Let's begin with a histidine. It sits on a loop of our target, purine nucleoside phosphorylase from Colwelliaceae, in a site built largely of loops, with a second histidine, a tyrosine and an arginine for company. Facing it is a helical minibinder of 67 residues. No experiment stands behind what follows: the structures and the binding outcomes are all predictions.

Here is the target: MNSIIDINWPRLTNVLAATTSRQGGISLPPFDSFNLGDHVADNIEHVQLNRQRLSQQFNSKQPIQWLNQVHGGDVVEVTIHQQTPITADAAFTKSKNITLAILTADCLPILLVNQQGDEIAAVHGGWKPLAANIIANTLDKFSCKGTSVKAWLGPCIGSSTFEVGAEVKAKFLSLDVKLENCFIEQGNDKYLADLQAIARYLLTCNCVNSIDALAECTLTQADKYFSYRRDGKTGRMASLISIQA

And here is the starting binder: QMTIQDYLRENGLTLKELKELLREQLRKRIEAYNEAAADDDDPEALDDTAGHLERFAEIVHELIRQQ

Modelled complex:
């Protein structure tokens, strides 16, 4: 069973990128089986073995920079690998010696690369980070305009299942009234939110027009993806990007 | 299974610098948990920040015991 899904940008053969499924690891229920989150009360030895397998399958020579994702708007530029996770919800690097990673179980992973293939970022696209302007904050790290940036949007909780309250919709409308188009009223002050649509809009507002996606719903595809909304106590997938040395 | 000495060497740190770094990292994790708990509008954020704090506290506890 394939635990890694390769992500390809045409003409950028020096950039490796991938996202993971829940399959092909050694963790036991409710983290079965390829859990990559060490903060979810799984057996730490199983997580370490899963992470070792991830490094072997993706890029075994460049260490993975893990983040302490706090659902905020902060972006870190990483120049030297840190053994302890860095507190941020996005990372940017120009280094060929670092693999960037974002952990998710329903939140939208976003991978960014410039046209030259020498600047990369990984972004935690949960609703709070998106409402805290994480996309613009990440793009500010790039030396180029958004027109020279390519984006990939990964699996997340889908627009048919991501029910949120009116307070979430109100937060996004306070940023830009056109974000109303990303919400569908369900009655009783509940809405279905489309994280992929929100991210696409925010990217285009920052002039990023090259946007690819693997728009699969993490909630409905339980055999392929971990989902916090579905299961609560569960594992995490990772989305990774690296510049080849 | 990394020793304190291996960690210091790999990160270019003295023991004093490591203790200061860990204290600051712990502070940030506590702060993030408190913010998520105060907002009370994203259960996943609360669980993630609580889990990160708990995991980091385990790492710090083990390192301190080994010095």

Our histidine is the target's H71. We compare each mutant with the best design so far, which I'll call the template, and keep its mutations only if it does better.

We start with T14S, in a binder loop, and L63M, in helix 3. Neither original residue has a lasting contact with the target. When introduced into this binder, the pair has no appreciable effect on predicted binding. The new side chains also stay clear of the target, which is probably why. We keep the starting template.

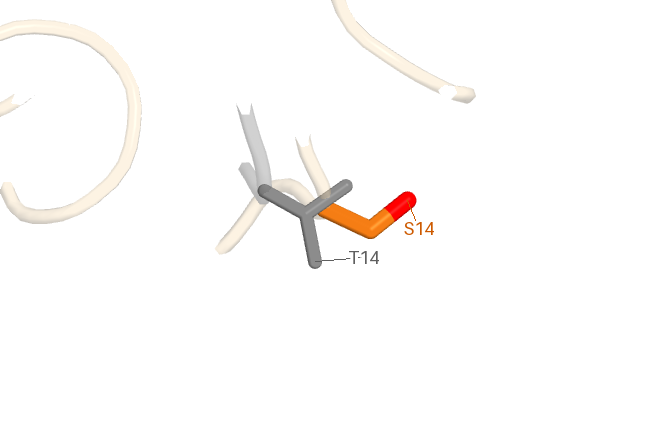
T14S, with no target residue near enough to draw; in close-ups the old side chain is gray, the new one orange and target residues blue. Only one of the repeated predictions is pictured each time, with dashes for its possible hydrogen bonds; the text follows the consensus of the predictions, so the two can differ.

Now take D41N and E44L. The binder's loop residue D41 lies against the target's W127 and forms a salt bridge with its K128, while E44, in helix 3, rests on the target's H71 and Y228. The short version: likely no change in binding. N41 gives up the salt bridge but stays against W127, and leucine keeps both of the glutamate's partners. Neither negative charge appears essential.

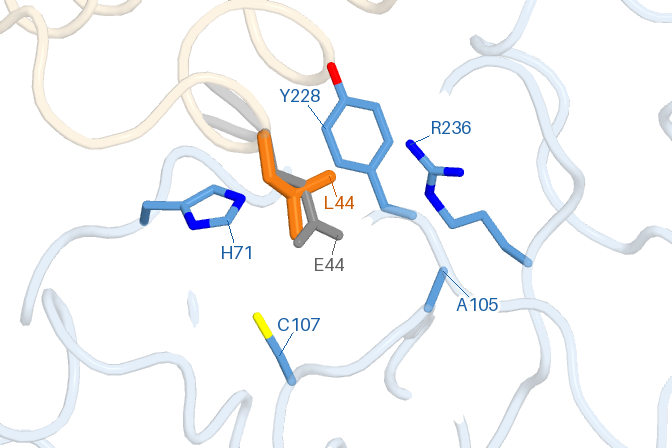
E44L among target residues H71, A105, C107, Y228 and R236.

Next come E10M in helix 1 and K28Y in helix 2. E10 hydrogen-bonds to the target's Q83, and K28 just grazes the target's T87. This mutant's predicted grip is no tighter or looser than before. Methionine cannot keep the hydrogen bond, and tyrosine makes no more of T87 than lysine does. The bond to Q83 seems dispensable, perhaps because water can satisfy the same groups.

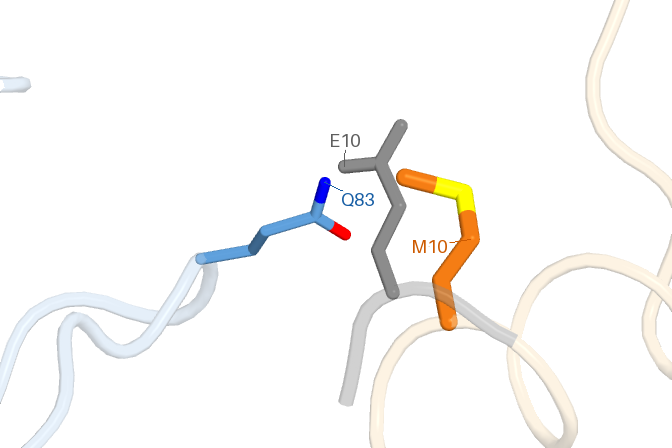
E10M beside the target's Q83.

Consider E10S with G51Y. E10, again, bonds to the target's Q83, and G51, in helix 3, brushes the target's H39. Once these mutations are made, the binder is expected to grip far more loosely than the template. S10 loses contact, while Y51 lies against H39 and hydrogen-bonds to the backbone of the target's D38. Meanwhile the binder's R55 no longer nestles against D38. Since position 10 has already lost its bond without cost, I suspect crowding by the ring, though the two mutations aren't separated.

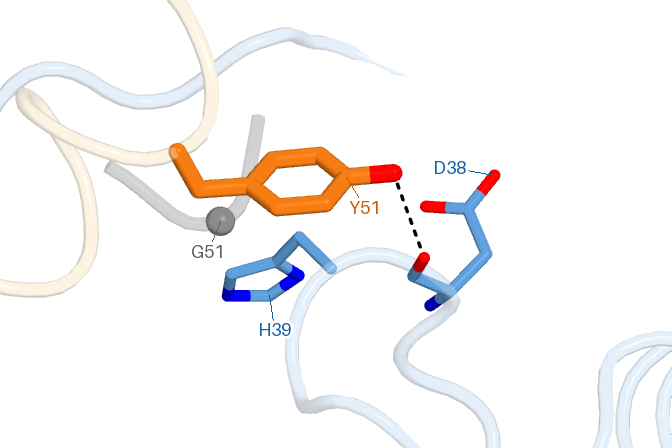
G51Y with the target's D38 and H39.

What about K28Q and T49M? K28 skims the target's T87, and T49, in helix 3, sits against the target's V70. The thing to know about this pair is that it weakens the predicted interaction. Q28 is out of contact. M49 still meets V70, but the binder's A32 no longer does, and its D41 and E44 come close to acidic target residues. A longer side chain at 49 may shift the binder's seating, although K28Q could share the blame.

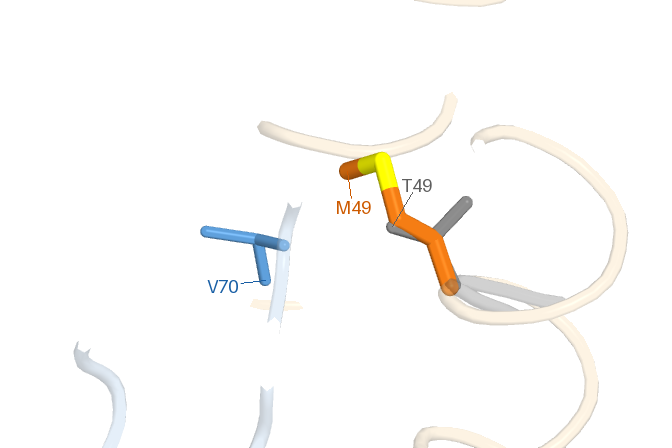
T49M next to the target's V70.

Now it is N11S and E44W being evaluated. N11, in helix 1, lightly touches the target's H81 and Q83, and E44 leans on the target's H71 and Y228. The resulting binder is modelled as about as tight as the template. S11 makes no lasting contact, while tryptophan keeps both partners and reaches the target's D106, C107 and F162 too. The binder's D41 loses its contacts, which may offset that. Touching more of the target is no guarantee of a gain.

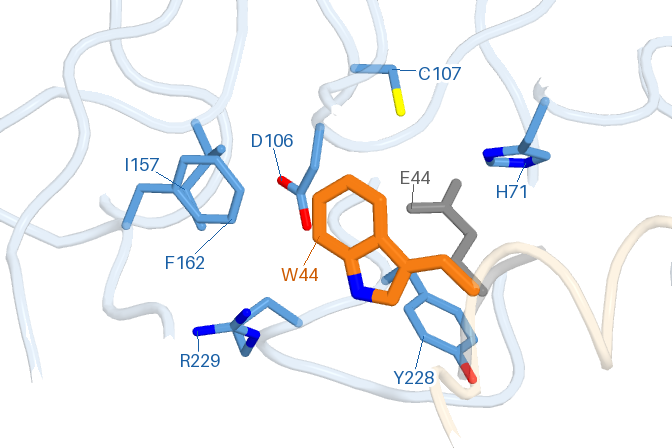
E44W amid target residues including H71, D106, C107, F162 and Y228.

We turn to R29I and E44Q. R29, in helix 2, lies along the target's N68 and hydrogen-bonds to the backbone of its P85, and E44 has its usual place on the target's H71 and Y228. Introduced together, these mutations improve predicted binding. I29 fits against the target's N68 and T87, and Q44 adds a hydrogen bond to the backbone of the target's A105. The binder's Q25 also changes partners, leaving the target's T84 to lie on I86 and bond to T87. Plausibly the compact isoleucine lets helix 2 settle against that loop, but this mutant alone can't divide the credit. Both mutations enter the template.

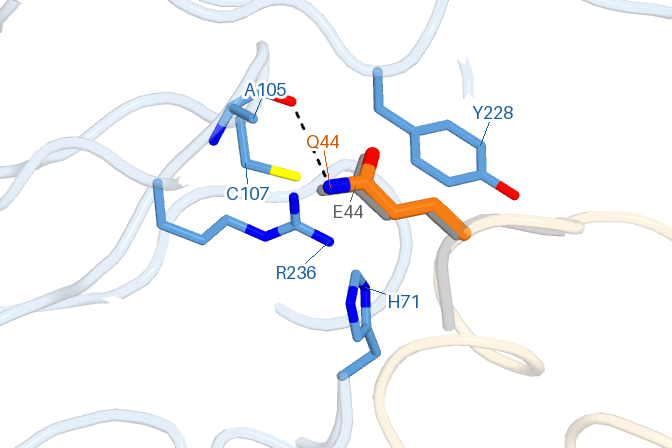
E44Q with the target's H71, A105, C107, Y228 and R236.

On that template we try Q44E and F56H. Q44 has its bond to the target's A105, and F56, in helix 3, only grazes the target's N68 and P85. In short, binding is likely unchanged. E44 loses the bond, H56 has no lasting contact, and the binder's I29 slips off the target's T87. Undoing E44Q at no evident cost hints that R29I supplies most of the earlier gain.

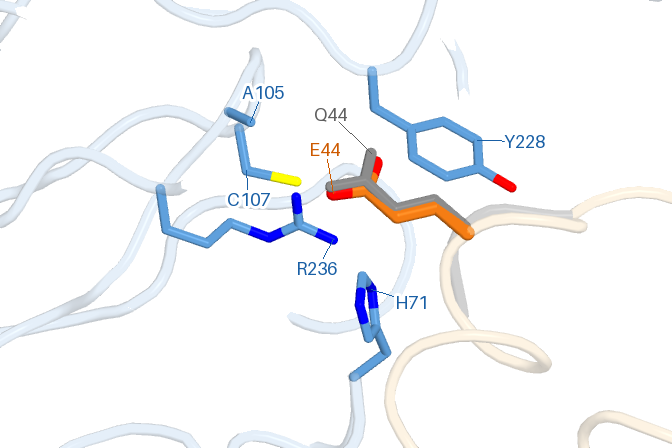
Q44E near target residues including H71, A105 and Y228.

Now pair Q44E with D48Q. Q44 touches the target's H71, Y228 and A105. D48, in helix 3, hydrogen-bonds to both target histidines, H39 and H71, and forms a salt bridge with the target's R236. This mutant's computed grip is far looser than before. Q48 hardly reaches those partners, and E44 keeps only Y228. Because Q44E is tolerated in the previous mutant, D48Q is the likely cause. Glutamine is longer and neutral, so it cannot form the salt bridge and probably fits poorly between the histidines.

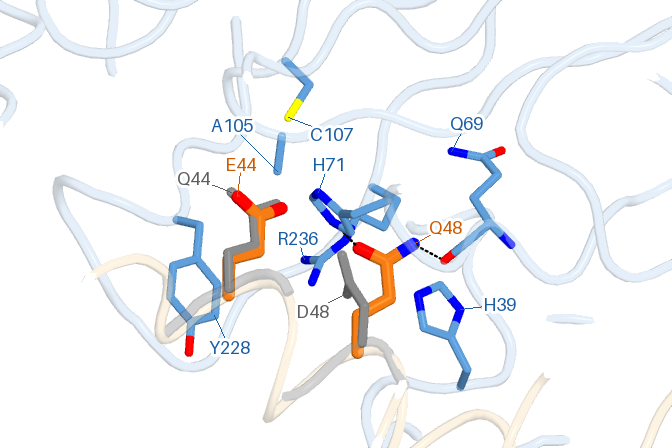
D48Q and Q44E with target residues including H39, H71, Y228 and R236.

Next are Y7D and D42L. Y7, in helix 1, rests on the target's Q83 and hydrogen-bonds to its T84. D42, in the loop before helix 3, bonds to the target's W127 and lies against its K128. With these made, the binder is predicted to hold far more loosely than the template. It cannot be placed reliably on the target, so we have no new contacts to interpret. Losing the aromatic ring, the loop's hydrogen bond or both could be responsible.

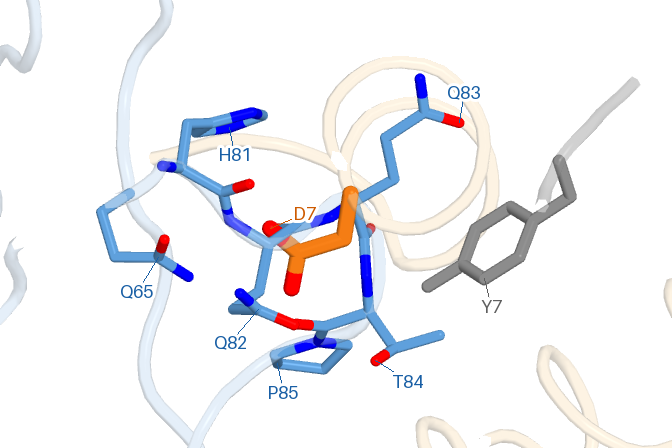
Y7D, laid onto the template's pose, near the target's Q65 and H81 through P85.

Take N11V with Q44I. N11 now brushes the target's H81 and Q82, while Q44 sits on the target's H71 and Y228 and bonds to its A105. What to know here is that the pair leaves the predicted interaction essentially alone. V11 only skims the target's I80 and H81, and the isoleucine keeps H71 and Y228 without a hydrogen bond. Position 44 seems comfortable with polar and nonpolar side chains alike.

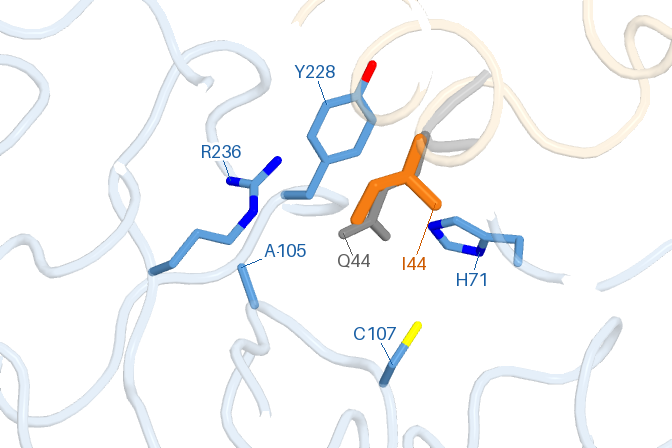
Q44I among target residues including H71, A105 and Y228.

Under evaluation now are L13F and I59M. L13, in a loop, has no regular partner, and I59, in helix 3, rests on the target's P85. The result is expected to bind about as tightly as the template. F13 reaches the target's Q82, and M59 stays on P85. Presumably one hydrophobic side chain stands in for another, and the added contact is too peripheral to matter.

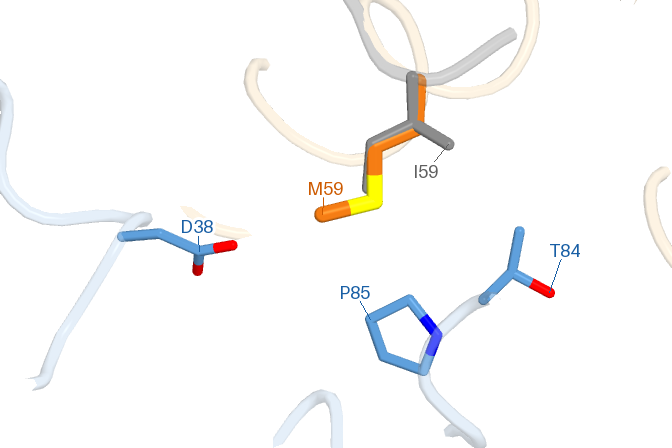
I59M with the target's D38, T84 and P85.

Here is Q5E with Q44E. Q5, in helix 1, stays off the target, and Q44 donates its hydrogen bond to the target's A105. Put into this binder, they have no real effect on modelled binding. E5 stays clear too, and E44 keeps the target's H71 and Y228 despite losing the bond and approaching the like-charged D106. This is our cleanest sign that the A105 bond contributes little.

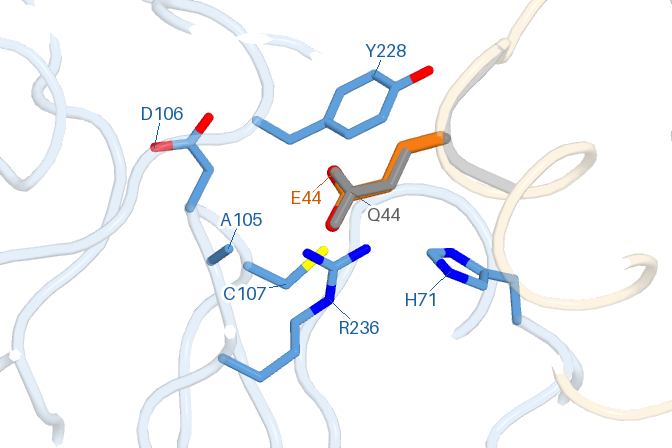
Q44E near target residues including H71, A105, D106 and Y228.

Then we have N11L and P43W. N11 lightly touches the target's H81 and Q82, and P43, at the start of helix 3, hydrogen-bonds through its backbone to the target's Y228. The short version is that binding likely stays the same. L11 makes only glancing contacts, and W43, for all its size, merely grazes Y228. That backbone bond appears expendable.

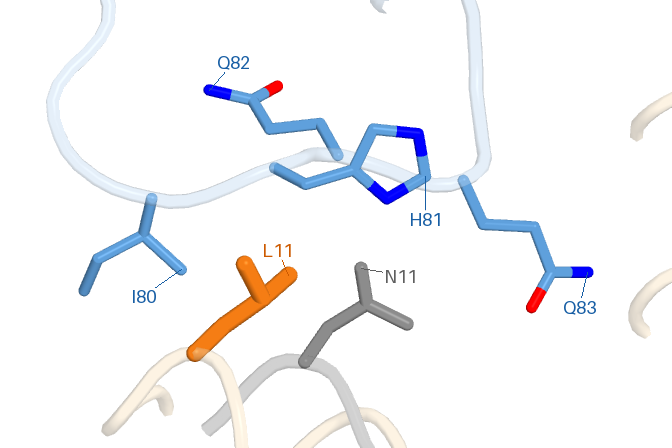
N11L beside the target's I80, H81, Q82 and Q83.

Let's move to helix 2, with L21Q and Q25N. L21 has no lasting contact, while Q25 lies on the target's I86 and bonds to both backbone and side chain of its T87. This mutant's predicted grip is tighter than before. Q21 hydrogen-bonds to the target's Q82, and N25 bonds to the target's backbone at P85 and T87 as well as to T87's side chain. Nearby, the binder's N11 engages Q82, and its K28 forms a salt bridge with the target's D74.

Loops often leave backbone groups free for an amide to pair with, and the shorter asparagine may draw the helix closer. We can't credit either mutation alone, and both enter the template.

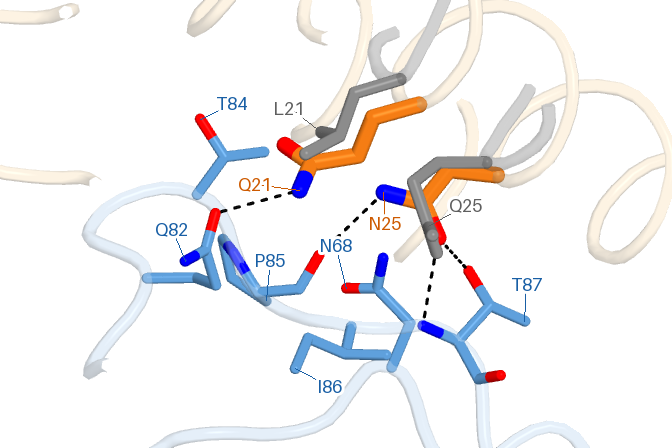
Q25N and L21Q with the target's N68, Q82, T84, P85, I86 and T87.

From there we try Q5E in helix 1 and E31K in helix 2, where neither original residue has a regular target partner. Once they are made, the binder is predicted to grip about as tightly as the template. Neither replacement finds a partner, so even a charge reversal seems to go unnoticed at this distance.

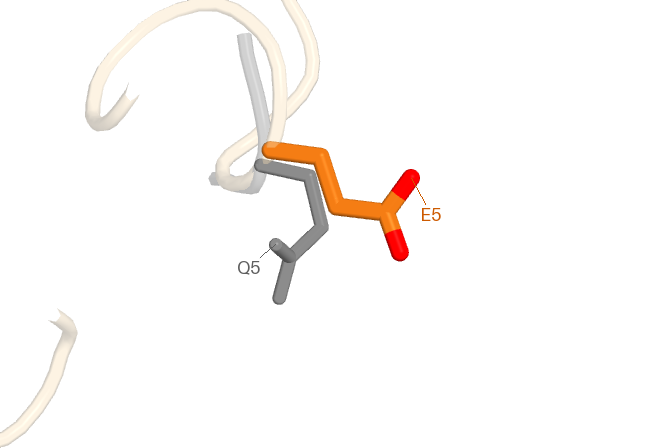
Q5E, with no target residue close enough to show.

Q5E also comes paired with K19N, in helix 2, and again both original residues lie off the interface. The point about this pair is that it leaves the computed interaction much as it is. E5 and N19 remain out of contact, the probable reason. The binder's D41 regains a salt bridge with the target's K128, to no evident benefit.

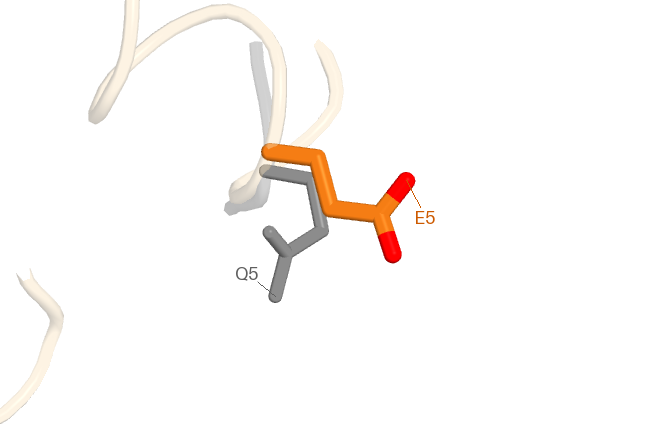
Q5E, with no target residue within drawing distance.

Now it is the turn of E10N and I59T. E10 hydrogen-bonds to the target's Q83, and I59 leans on the target's P85. The resulting binder is predicted to be about as tight as the template. Both new residues only brush the target, while the binder's N11 gains a hydrogen bond to Q83 and its R55 gains one to the backbone of the target's D38. Those neighbours may compensate, or the lost contacts may simply matter little.

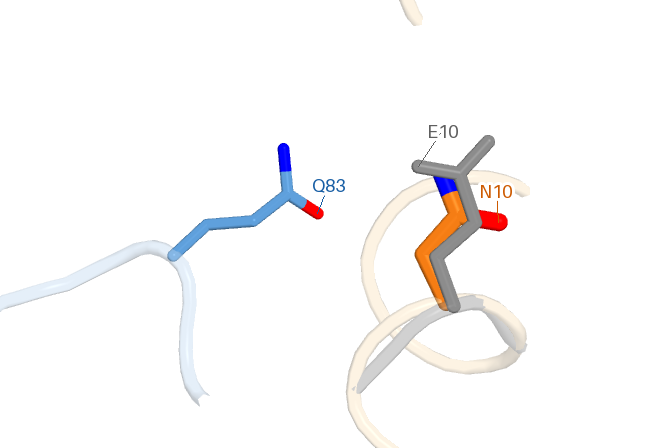
E10N beside the target's Q83.

So our best design carries L21Q, Q25N, R29I and E44Q. It is predicted to bind far better than the starting binder, with a confidently modelled interface.

Here is its sequence: QMTIQDYLRENGLTLKELKEQLRENLRKIIEAYNEAAADDDDPQALDDTAGHLERFAEIVHELIRQQ

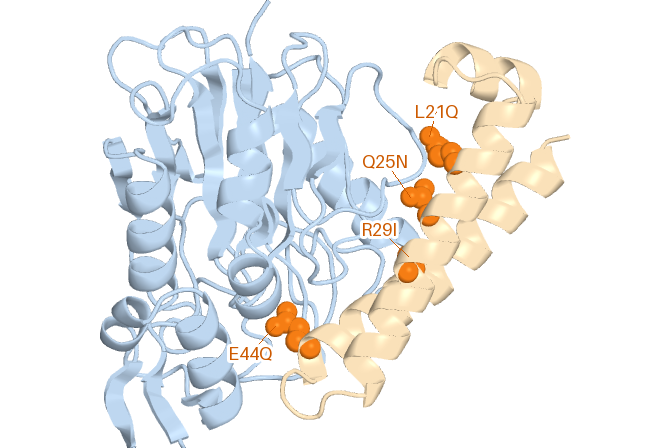
The whole final complex, with the target pale blue, the binder pale orange and the side chains that differ from the start as orange spheres.

What does this target want from a binder? The predictions favor an aspartate at binder position 48, short and charged, meeting the target's H39, H71 and R236. Along helix 2, they favor isoleucine at 29 against the target's N68 and T87, and the combination of glutamine at 21 and asparagine at 25, offering hydrogen bonds to the target's loop from Q82 to T87. Binder position 44 covers the target's H71 and Y228 but accepts acidic, amide, aliphatic and aromatic side chains, and positions away from the interface offer little to gain.

The predictions argue against glutamine at 48. With less certainty, because the mutations come in pairs, they also favor keeping the binder's Y7 and D42, leaving glycine at 51, and avoiding a long side chain at 49. On this target, a close fit to the loops appears to count for more than added bulk.